The binder covered a mostly hydrophobic surface, formed by a helix, neighboring strands and the chain's tail, on the C-terminal domain of a siderophore-interacting protein from Microbacteriaceae. All structures and binding outcomes here were predicted in silico, not measured.

The target: MSVVMNGLVTATEGTSRVLLAGTTSSIATLQHLASGLGERVRGQVFVEVASAAEIVPFETPELITVAWLVRETRSGEPGTCETCRPGQALGRAVRAWVSEMSTGDLEVDGGELVVFIDGTDALVHELRLDMVDRIGSSTGSGTFVR

The starting binder, 77 residues long: SPMLDEAERLIALFKRQIERSDQPKFYYILLETLYKDLMAIPESAFPSERDRAMLRRLRRRAAAILEEGKRALEAAN

Here is the predicted structure of the unmutated complex.
């Protein structure tokens, strides 16, 4: 019998990946969360803002990518000329990222994923419900915390 | 209440991660956020006394973990 418990326990206690998502009102909270992350953590930050004027410096460890989703420059409903509604760009980006980066197999996905999605808009609430089903289920490879 | 059961699970998870992971500050901040959510829910949102008592217990537990974790994080700096 092989004793690999020390190595395995160490691996299972570390945070491997994060997804931090929110809107303009979330920026301070997301920055605070990101300030707690070490340099080895991988992941993505999505921040949806109404206009480029709301973009601010946002510091993350090197392996975490930050994407600003500016509503006024993005297409809204298909077949319309309208821009995105609150939460729409965020929902598109988060769903695409999770679909690509979380297959439900920890070995394929590269470790445990912690997901935090903040926001009070209706479309953000819908996004949270979708992500709870995908990530927080027994088939998910991550921990949904908000 | 399913919401209170989930909060209880998350408090235990965050406590363990604060104590054992290589990212204790991150999990401390997560617990802090959960605590604020719990404090924002009025007790009257729960019709049963059992659920109201559980909410109060979870608030106290989260607050105690946060107080201890704050001291530990400040001592490390």
């Amino acid at each position: 019998m092989s004793v690999v418990m020390n190595g395995l326990v160490t691996a299972t206690e570390g945070t491997s990946r994060v997804l931090l998502a929110g809107t303009t009102s979330s920026i301070a909270t997301l920055q605070h969360l990101a300030s707690g992350l070490g340099e080895r953590v991988r992941g993505q930050v999505f921040v949806e803002v109404a206009s480029a004027a709301e973009i601010v410096p946002f510091e993350t460890p090197e392996l975490i990518t930050v994407a600003w989703l500016v509503r006024e420059t993005r297409s809204g409903e298909p077949g319309t000329c309208e821009t995105c509604r609150p939460g729409q760009a965020l929902g598109r980006a988060v769903r695409a990222w999770v679909s690509e980066m979380s297959t439900g197999d920890l070995e394929v996905d590269g470790g445990e994923l912690v997901v935090f999605i903040d926001g009070t808009d209706a479309l953000v609430h819908e996004l949270r419900l979708d992500m709870v089903d995908r990530i927080g289920s027994s088939t998910g490879s991550g921990t949904f915390v908000r | 209440s399913p919401m209170l059961d989930e909060a209880e699970r998350l408090i235990a998870l965050f406590k363990r991660q604060i104590e054992r992971s290589d990212q204790p500050k991150f999990y401390y901040i997560l617990l802090e956020t959960l605590y604020k959510d719990l404090m924002a829910i009025p007790e009257s949102a729960f019709p049963s006394e059992r659920d109201r008592a559980m909410l109060r217990r979870l608030r106290r537990r989260a607050a105690a973990i946060l107080e201890e974790g704050k001291r530990a994080l400040e001592a490390a700096n």

Each step made one or two swaps in the template, the best design so far.

## Step 1: E6D and T33I

Binder E6, in helix 1, grazed target F144, while T33, in helix 2, rested on target F116. The double variant gained predicted affinity and became the template. The binder repositioned, with D6 making no lasting contact and I33 reaching target L33 as well as F116. Isoleucine plausibly suited that greasy surface better, though neither swap was tested alone.

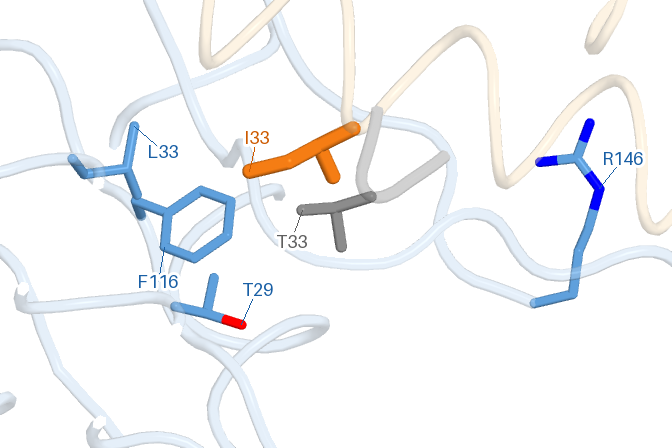
T33I near target T29, L33, F116 and R146, with the old side chain gray, the new one orange and target residues blue. In every panel, a dashed line is a polar contact in that particular model; some don't hold up in repeat predictions, and the text doesn't count them.

## Step 2: R9K

Binder R9, in helix 1, had no lasting hold on the target. The R9K interface was predicted to bind about the same, so the template stayed. Although the binder moved, lysine also remained unengaged, which probably made this charge-preserving swap harmless.

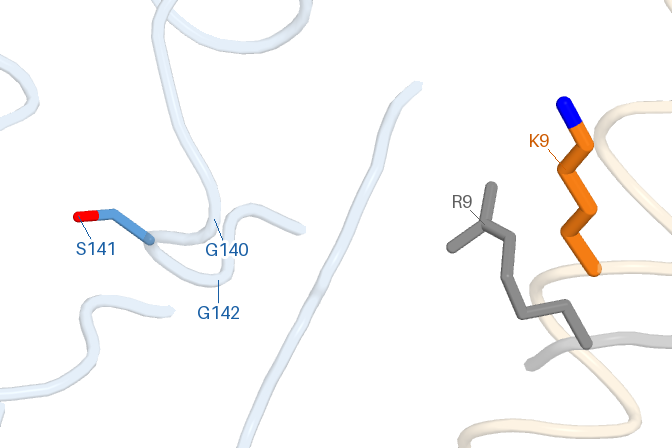
R9K near target G140, S141 and G142.

## Step 3: F26T and Y27H

In helix 2, binder F26 nestled among target V18, L20, L33, G36, L37 and V114, while Y27 hydrogen-bonded to target T15. My read on the prediction: probably a large loss in affinity. No reliable complex emerged. Threonine may have left the hydrophobic pocket underfilled, but Y27H could also have contributed.

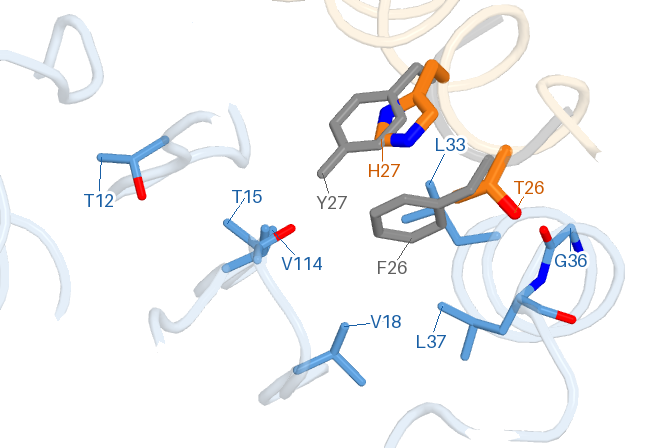
F26T and Y27H overlaid on the template's pose, near target T15, V18, L33, L37 and V114.

## Step 4: R9Q and D37Q

Neither binder R9 nor helix 2's D37 held a stable target contact in this template. The variant's predicted engagement faded sharply, and it could not be placed with confidence. Both swaps removed a charge, but the contacts did not explain the result.

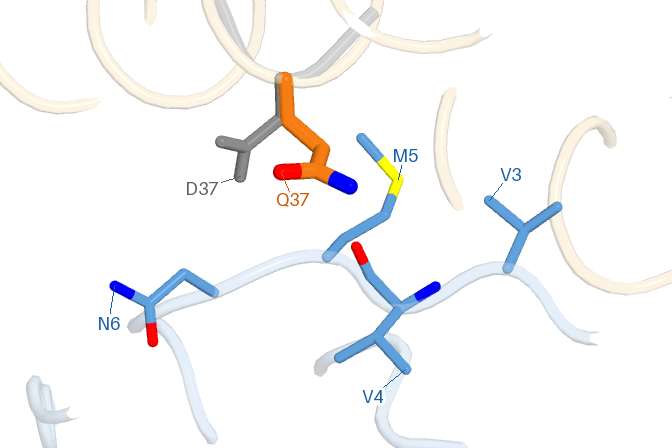
D37Q overlaid on the template's pose, near target V3, V4, M5 and N6.

## Step 5: D6L

Binder D6 had no consistent partner on the target. Here D6L kept modelled binding about steady and was not retained. Leucine met target F144, and the resettled binder formed hydrogen bonds from Q17 to target E13 and G14, and from Y27 to target T12. Binder F26 lost target V18, however, perhaps offsetting those additions.

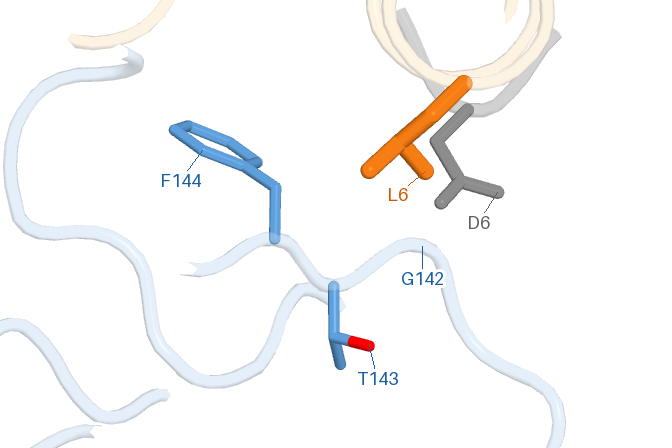
D6L near target G142, T143 and F144.

## Step 6: Q23M

Binder Q23, in the loop before helix 2, touched target L37 and hydrogen-bonded to the backbone of target G38. In the computational screen, Q23M was predicted to strengthen binding, and it became the template. Methionine gave up that bond and lay against target L37, G38 and V41. It may have fitted this corner more comfortably, or the accompanying adjustment of the whole binder may have helped.

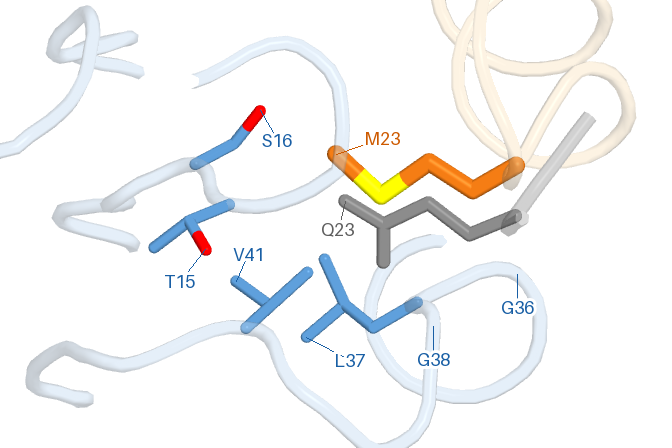
Q23M near target L37, G38 and V41.

## Step 7: M23T and D37Y

Binder M23 covered target L37, G38 and V41, and binder D37 now formed a salt bridge with target R146. The variant lost much of its predicted affinity. In a changed orientation, T23 kept target L37 and hydrogen-bonded to target T15, while Y37 lay against target V4, M5 and R146. Losing the charge pair may have mattered, though its effect was not isolated.

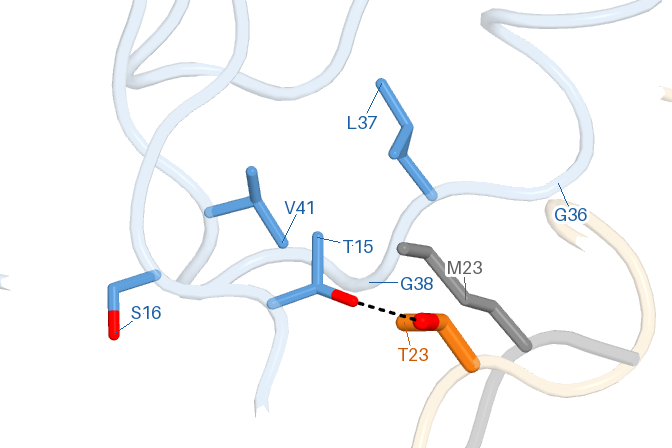
M23T near target T15, L37, G38 and V41.

## Step 8: M23S

This swap also replaced binder M23, which sat against target L37, G38 and V41. The M23S interface was predicted to bind no differently, and methionine stayed. With the binder repositioned, serine touched target L37 and hydrogen-bonded to the G38 backbone. Large hydrophobic side chains thus seemed optional here, but the contacts did not explain why serine matched methionine when glutamine, with the same partners, had not.

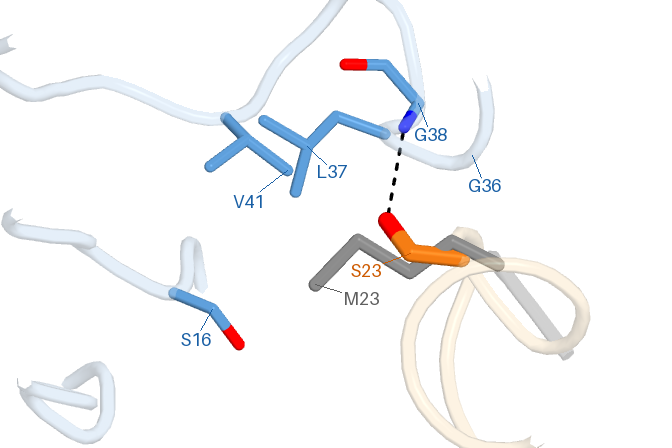
M23S near target L37, G38 and V41.

## Step 9: I29V

Binder I29, in helix 2, leaned on H32 and L33 of the target helix. My read on the modelled I29V variant: probably a loss in affinity. Valine kept both partners, but with one carbon fewer it presumably covered them less snugly.

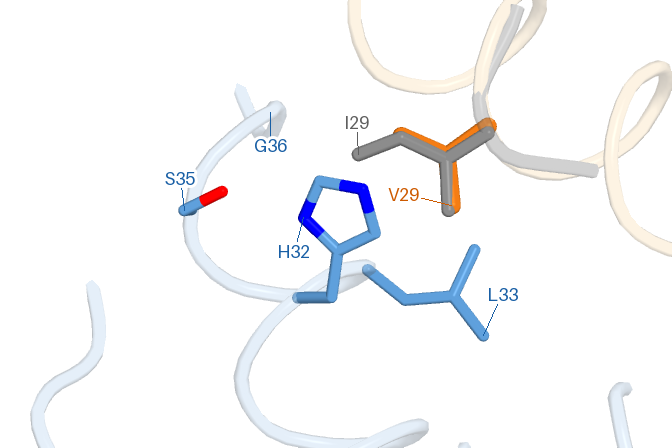
I29V near target H32, L33, S35 and G36.

## Step 10: R9Y and F26Y

Binder R9 now brushed target T143 and F144, while F26 filled its pocket and shared a backbone hydrogen bond with target G36. Predicted engagement fell steeply, leaving no trustworthy arrangement. The added hydroxyl at position 26 may have been unwelcome among nonpolar neighbors, although R9Y could not be ruled out.

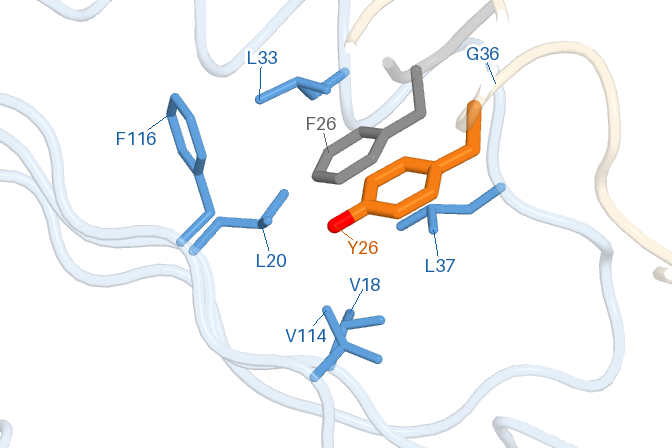
F26Y near target V18, L20, L33, L37, V114 and F116.

## Step 11: K25Y

Binder K25, early in helix 2, lay across target G36. Here K25Y lowered computed binding. The binder moved, and tyrosine only skimmed target H32, S35 and G36. A rigid ring perhaps followed the helix surface less well than flexible lysine.

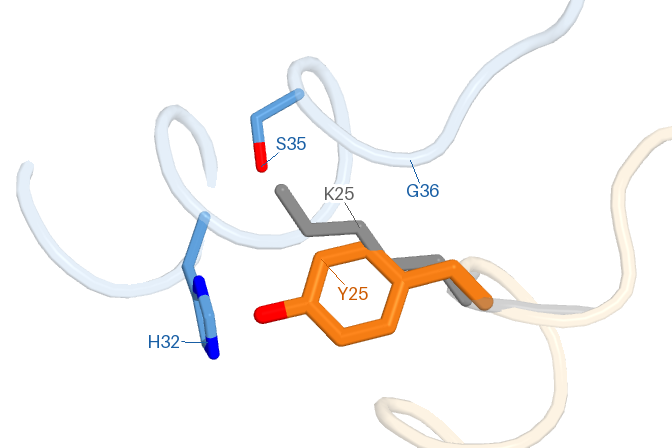
K25Y near target H32, S35 and G36.

## Step 12: E32W and I33W

In helix 2, binder E32 lightly touched target H32, and I33 sat against target L33, F116 and R146. The pair was predicted to weaken binding greatly. W32 found no lasting partner, and W33 traded target L33 for T29 while keeping the others. The bulky rings may have forced the binder's change in position, with either swap potentially responsible.

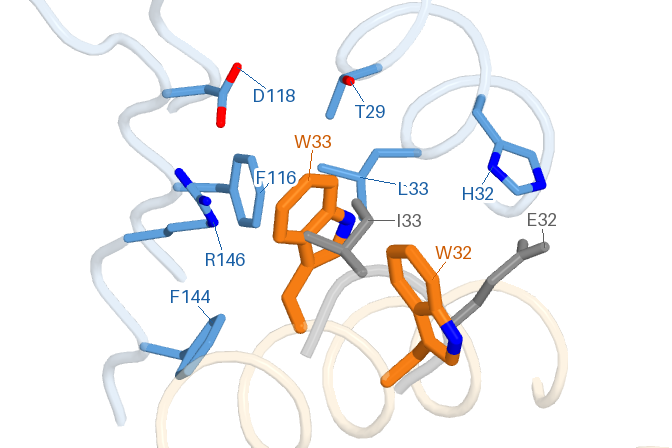
I33W and E32W near target T29, H32, L33, F116 and R146.

## Step 13: L30Y

Binder L30, in helix 2, was tucked among target L33, F116 and V145. The L30Y variant suffered a large loss of predicted affinity and yielded no dependable complex. Tyrosine was probably too long, or too polar at its tip, for this hydrophobic space.

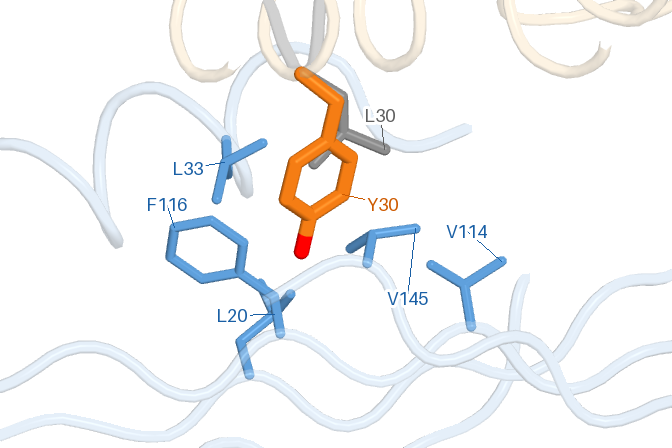
L30Y overlaid on the template's pose, near target L20, L33, F116 and V145.

## Step 14: L13A and F26I

Binder L13, in helix 1, rested on target T143, and F26 occupied the pocket between the target's helix and strands. The new interface was predicted to bind far worse. A13 lost its contact and I26 kept only target L37, while the displaced binder brought Y27 into a hydrogen bond with target E112. Hydrophobicity without the ring's shape may have been insufficient, though L13A clouded that inference.

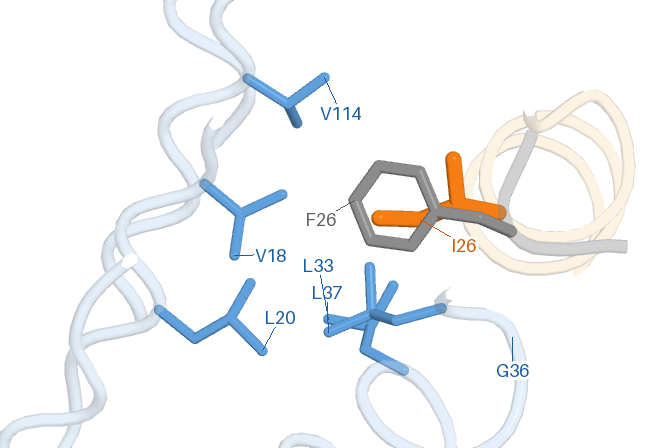
F26I near target V18, L20, L33, L37 and V114.

## Step 15: D22L and Y27Q

Binder D22, in the loop, grazed target G14, and Y27 made only glancing contact with target V114. My read on this prediction: probably a major loss in affinity. L22 brushed target E13, Q27 disengaged, and binder F26 lost target L20 as the chains realigned. Either original residue may have helped seat F26.

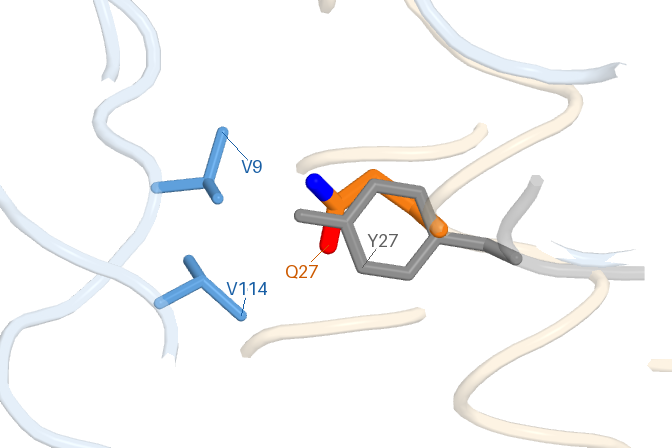
Y27Q near target V9 and V114.

## Step 16: R16H and I33S

Binder R16, in helix 1, lacked a regular target partner, whereas I33 contacted target L33, F116 and R146. The variant's modelled engagement dropped heavily. Binder H16 remained unengaged, and S33 merely skimmed target F144 and R146 in an altered complex. Lost hydrophobic cover at position 33 was the likelier cause, though not separately tested.

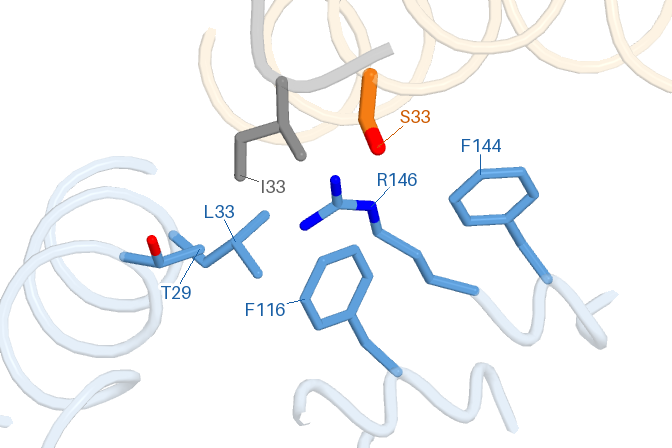
I33S near target L33, F116, F144 and R146.

## Step 17: I29E

Binder I29 covered target H32 and L33. Here I29E lowered predicted binding sharply. The binder shifted, and glutamate made only faint contact with either residue. A charge beside leucine was probably costly, and together with the valine result this suggested a need for full nonpolar coverage.

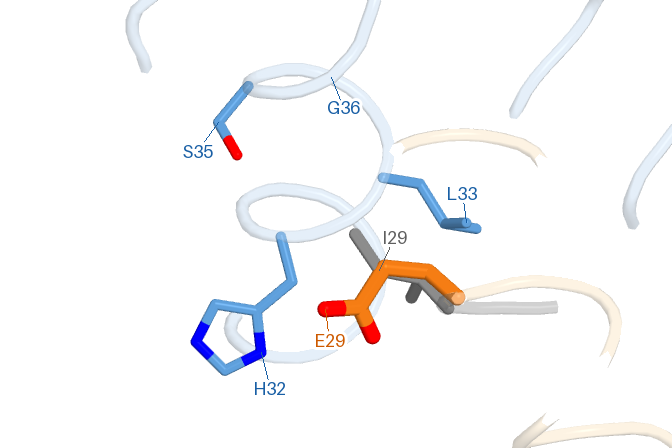
I29E near target H32, L33, S35 and G36.

## Step 18: Y27E

Binder Y27 only brushed target V114. In the screen, Y27E was predicted to weaken binding severely. Glutamate hydrogen-bonded to target T15, including its backbone, while binder F26 picked up T15 and M23 lost target L37. Despite its sparse contacts, tyrosine may have supported an orientation that the new bonds could not make up for.

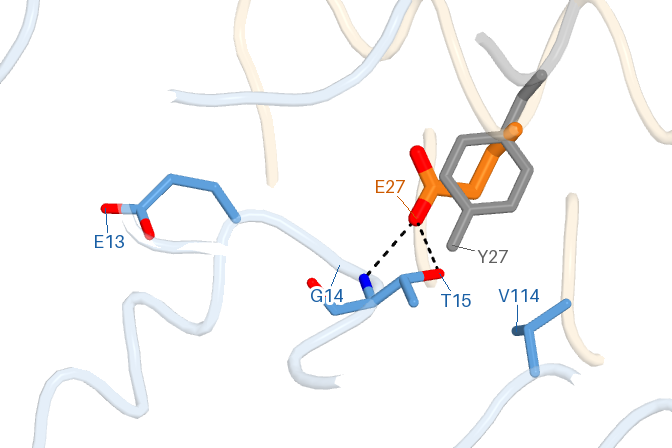
Y27E near target E13, G14, T15 and V114.

## Step 19: F26Y and I29W

Binder F26 filled the hydrophobic pocket, with I29 one turn away on target H32 and L33. The variant lost a great deal of predicted affinity, and no credible placement was found. A buried hydroxyl, an oversized tryptophan or both may have prevented a close fit.

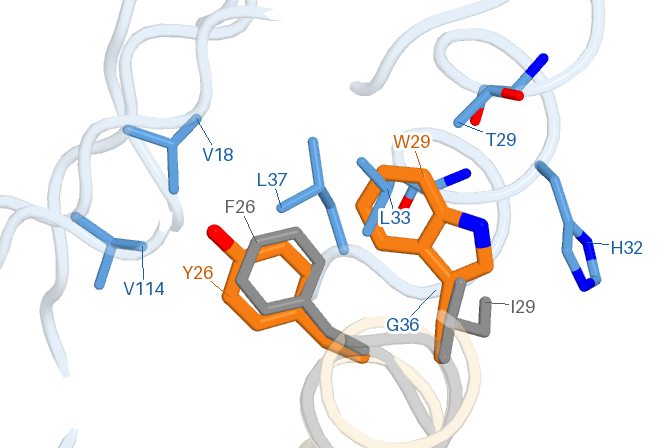
F26Y and I29W overlaid on the template's pose, near target V18, H32, L33, L37 and V114.

## The resulting design

The best design was the step 6 template, carrying E6D, Q23M and T33I. It had a confidently modelled interface and was predicted to bind far better than the starting binder.

Its sequence: SPMLDDAERLIALFKRQIERSDMPKFYYILLEILYKDLMAIPESAFPSERDRAMLRRLRRRAAAILEEGKRALEAAN

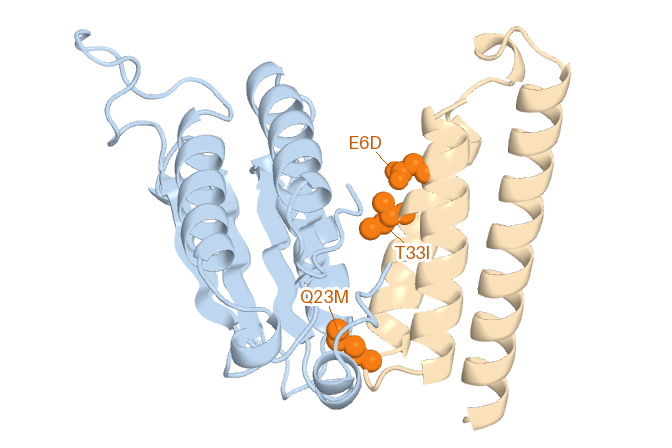
The final complex, with the target pale blue, the binder pale orange and side chains differing from the start as orange spheres.

## What the target wanted

The predictions favored a closely fitted hydrophobic stripe along binder helix 2: phenylalanine at 26 in the pocket by target V18, L20, L37 and V114, isoleucine at 29 on target H32 and L33, and leucine at 30 and isoleucine at 33 over target L33 and F116. The evidence was cleanest at 29 and 30, since 26 and 33 changed only in paired swaps.

Around that stripe, they favored binder K25, Y27 and either methionine or serine at 23. Binder D37 paired with target R146, while L10, L13 and F14 covered the target's tail, though none was tested alone. Binder positions 6 and 9 tolerated some change.

They argued against shrinking the stripe, adding charge to it or crowding it with larger rings. Extra hydrogen bonds at the rim did not by themselves improve predicted binding.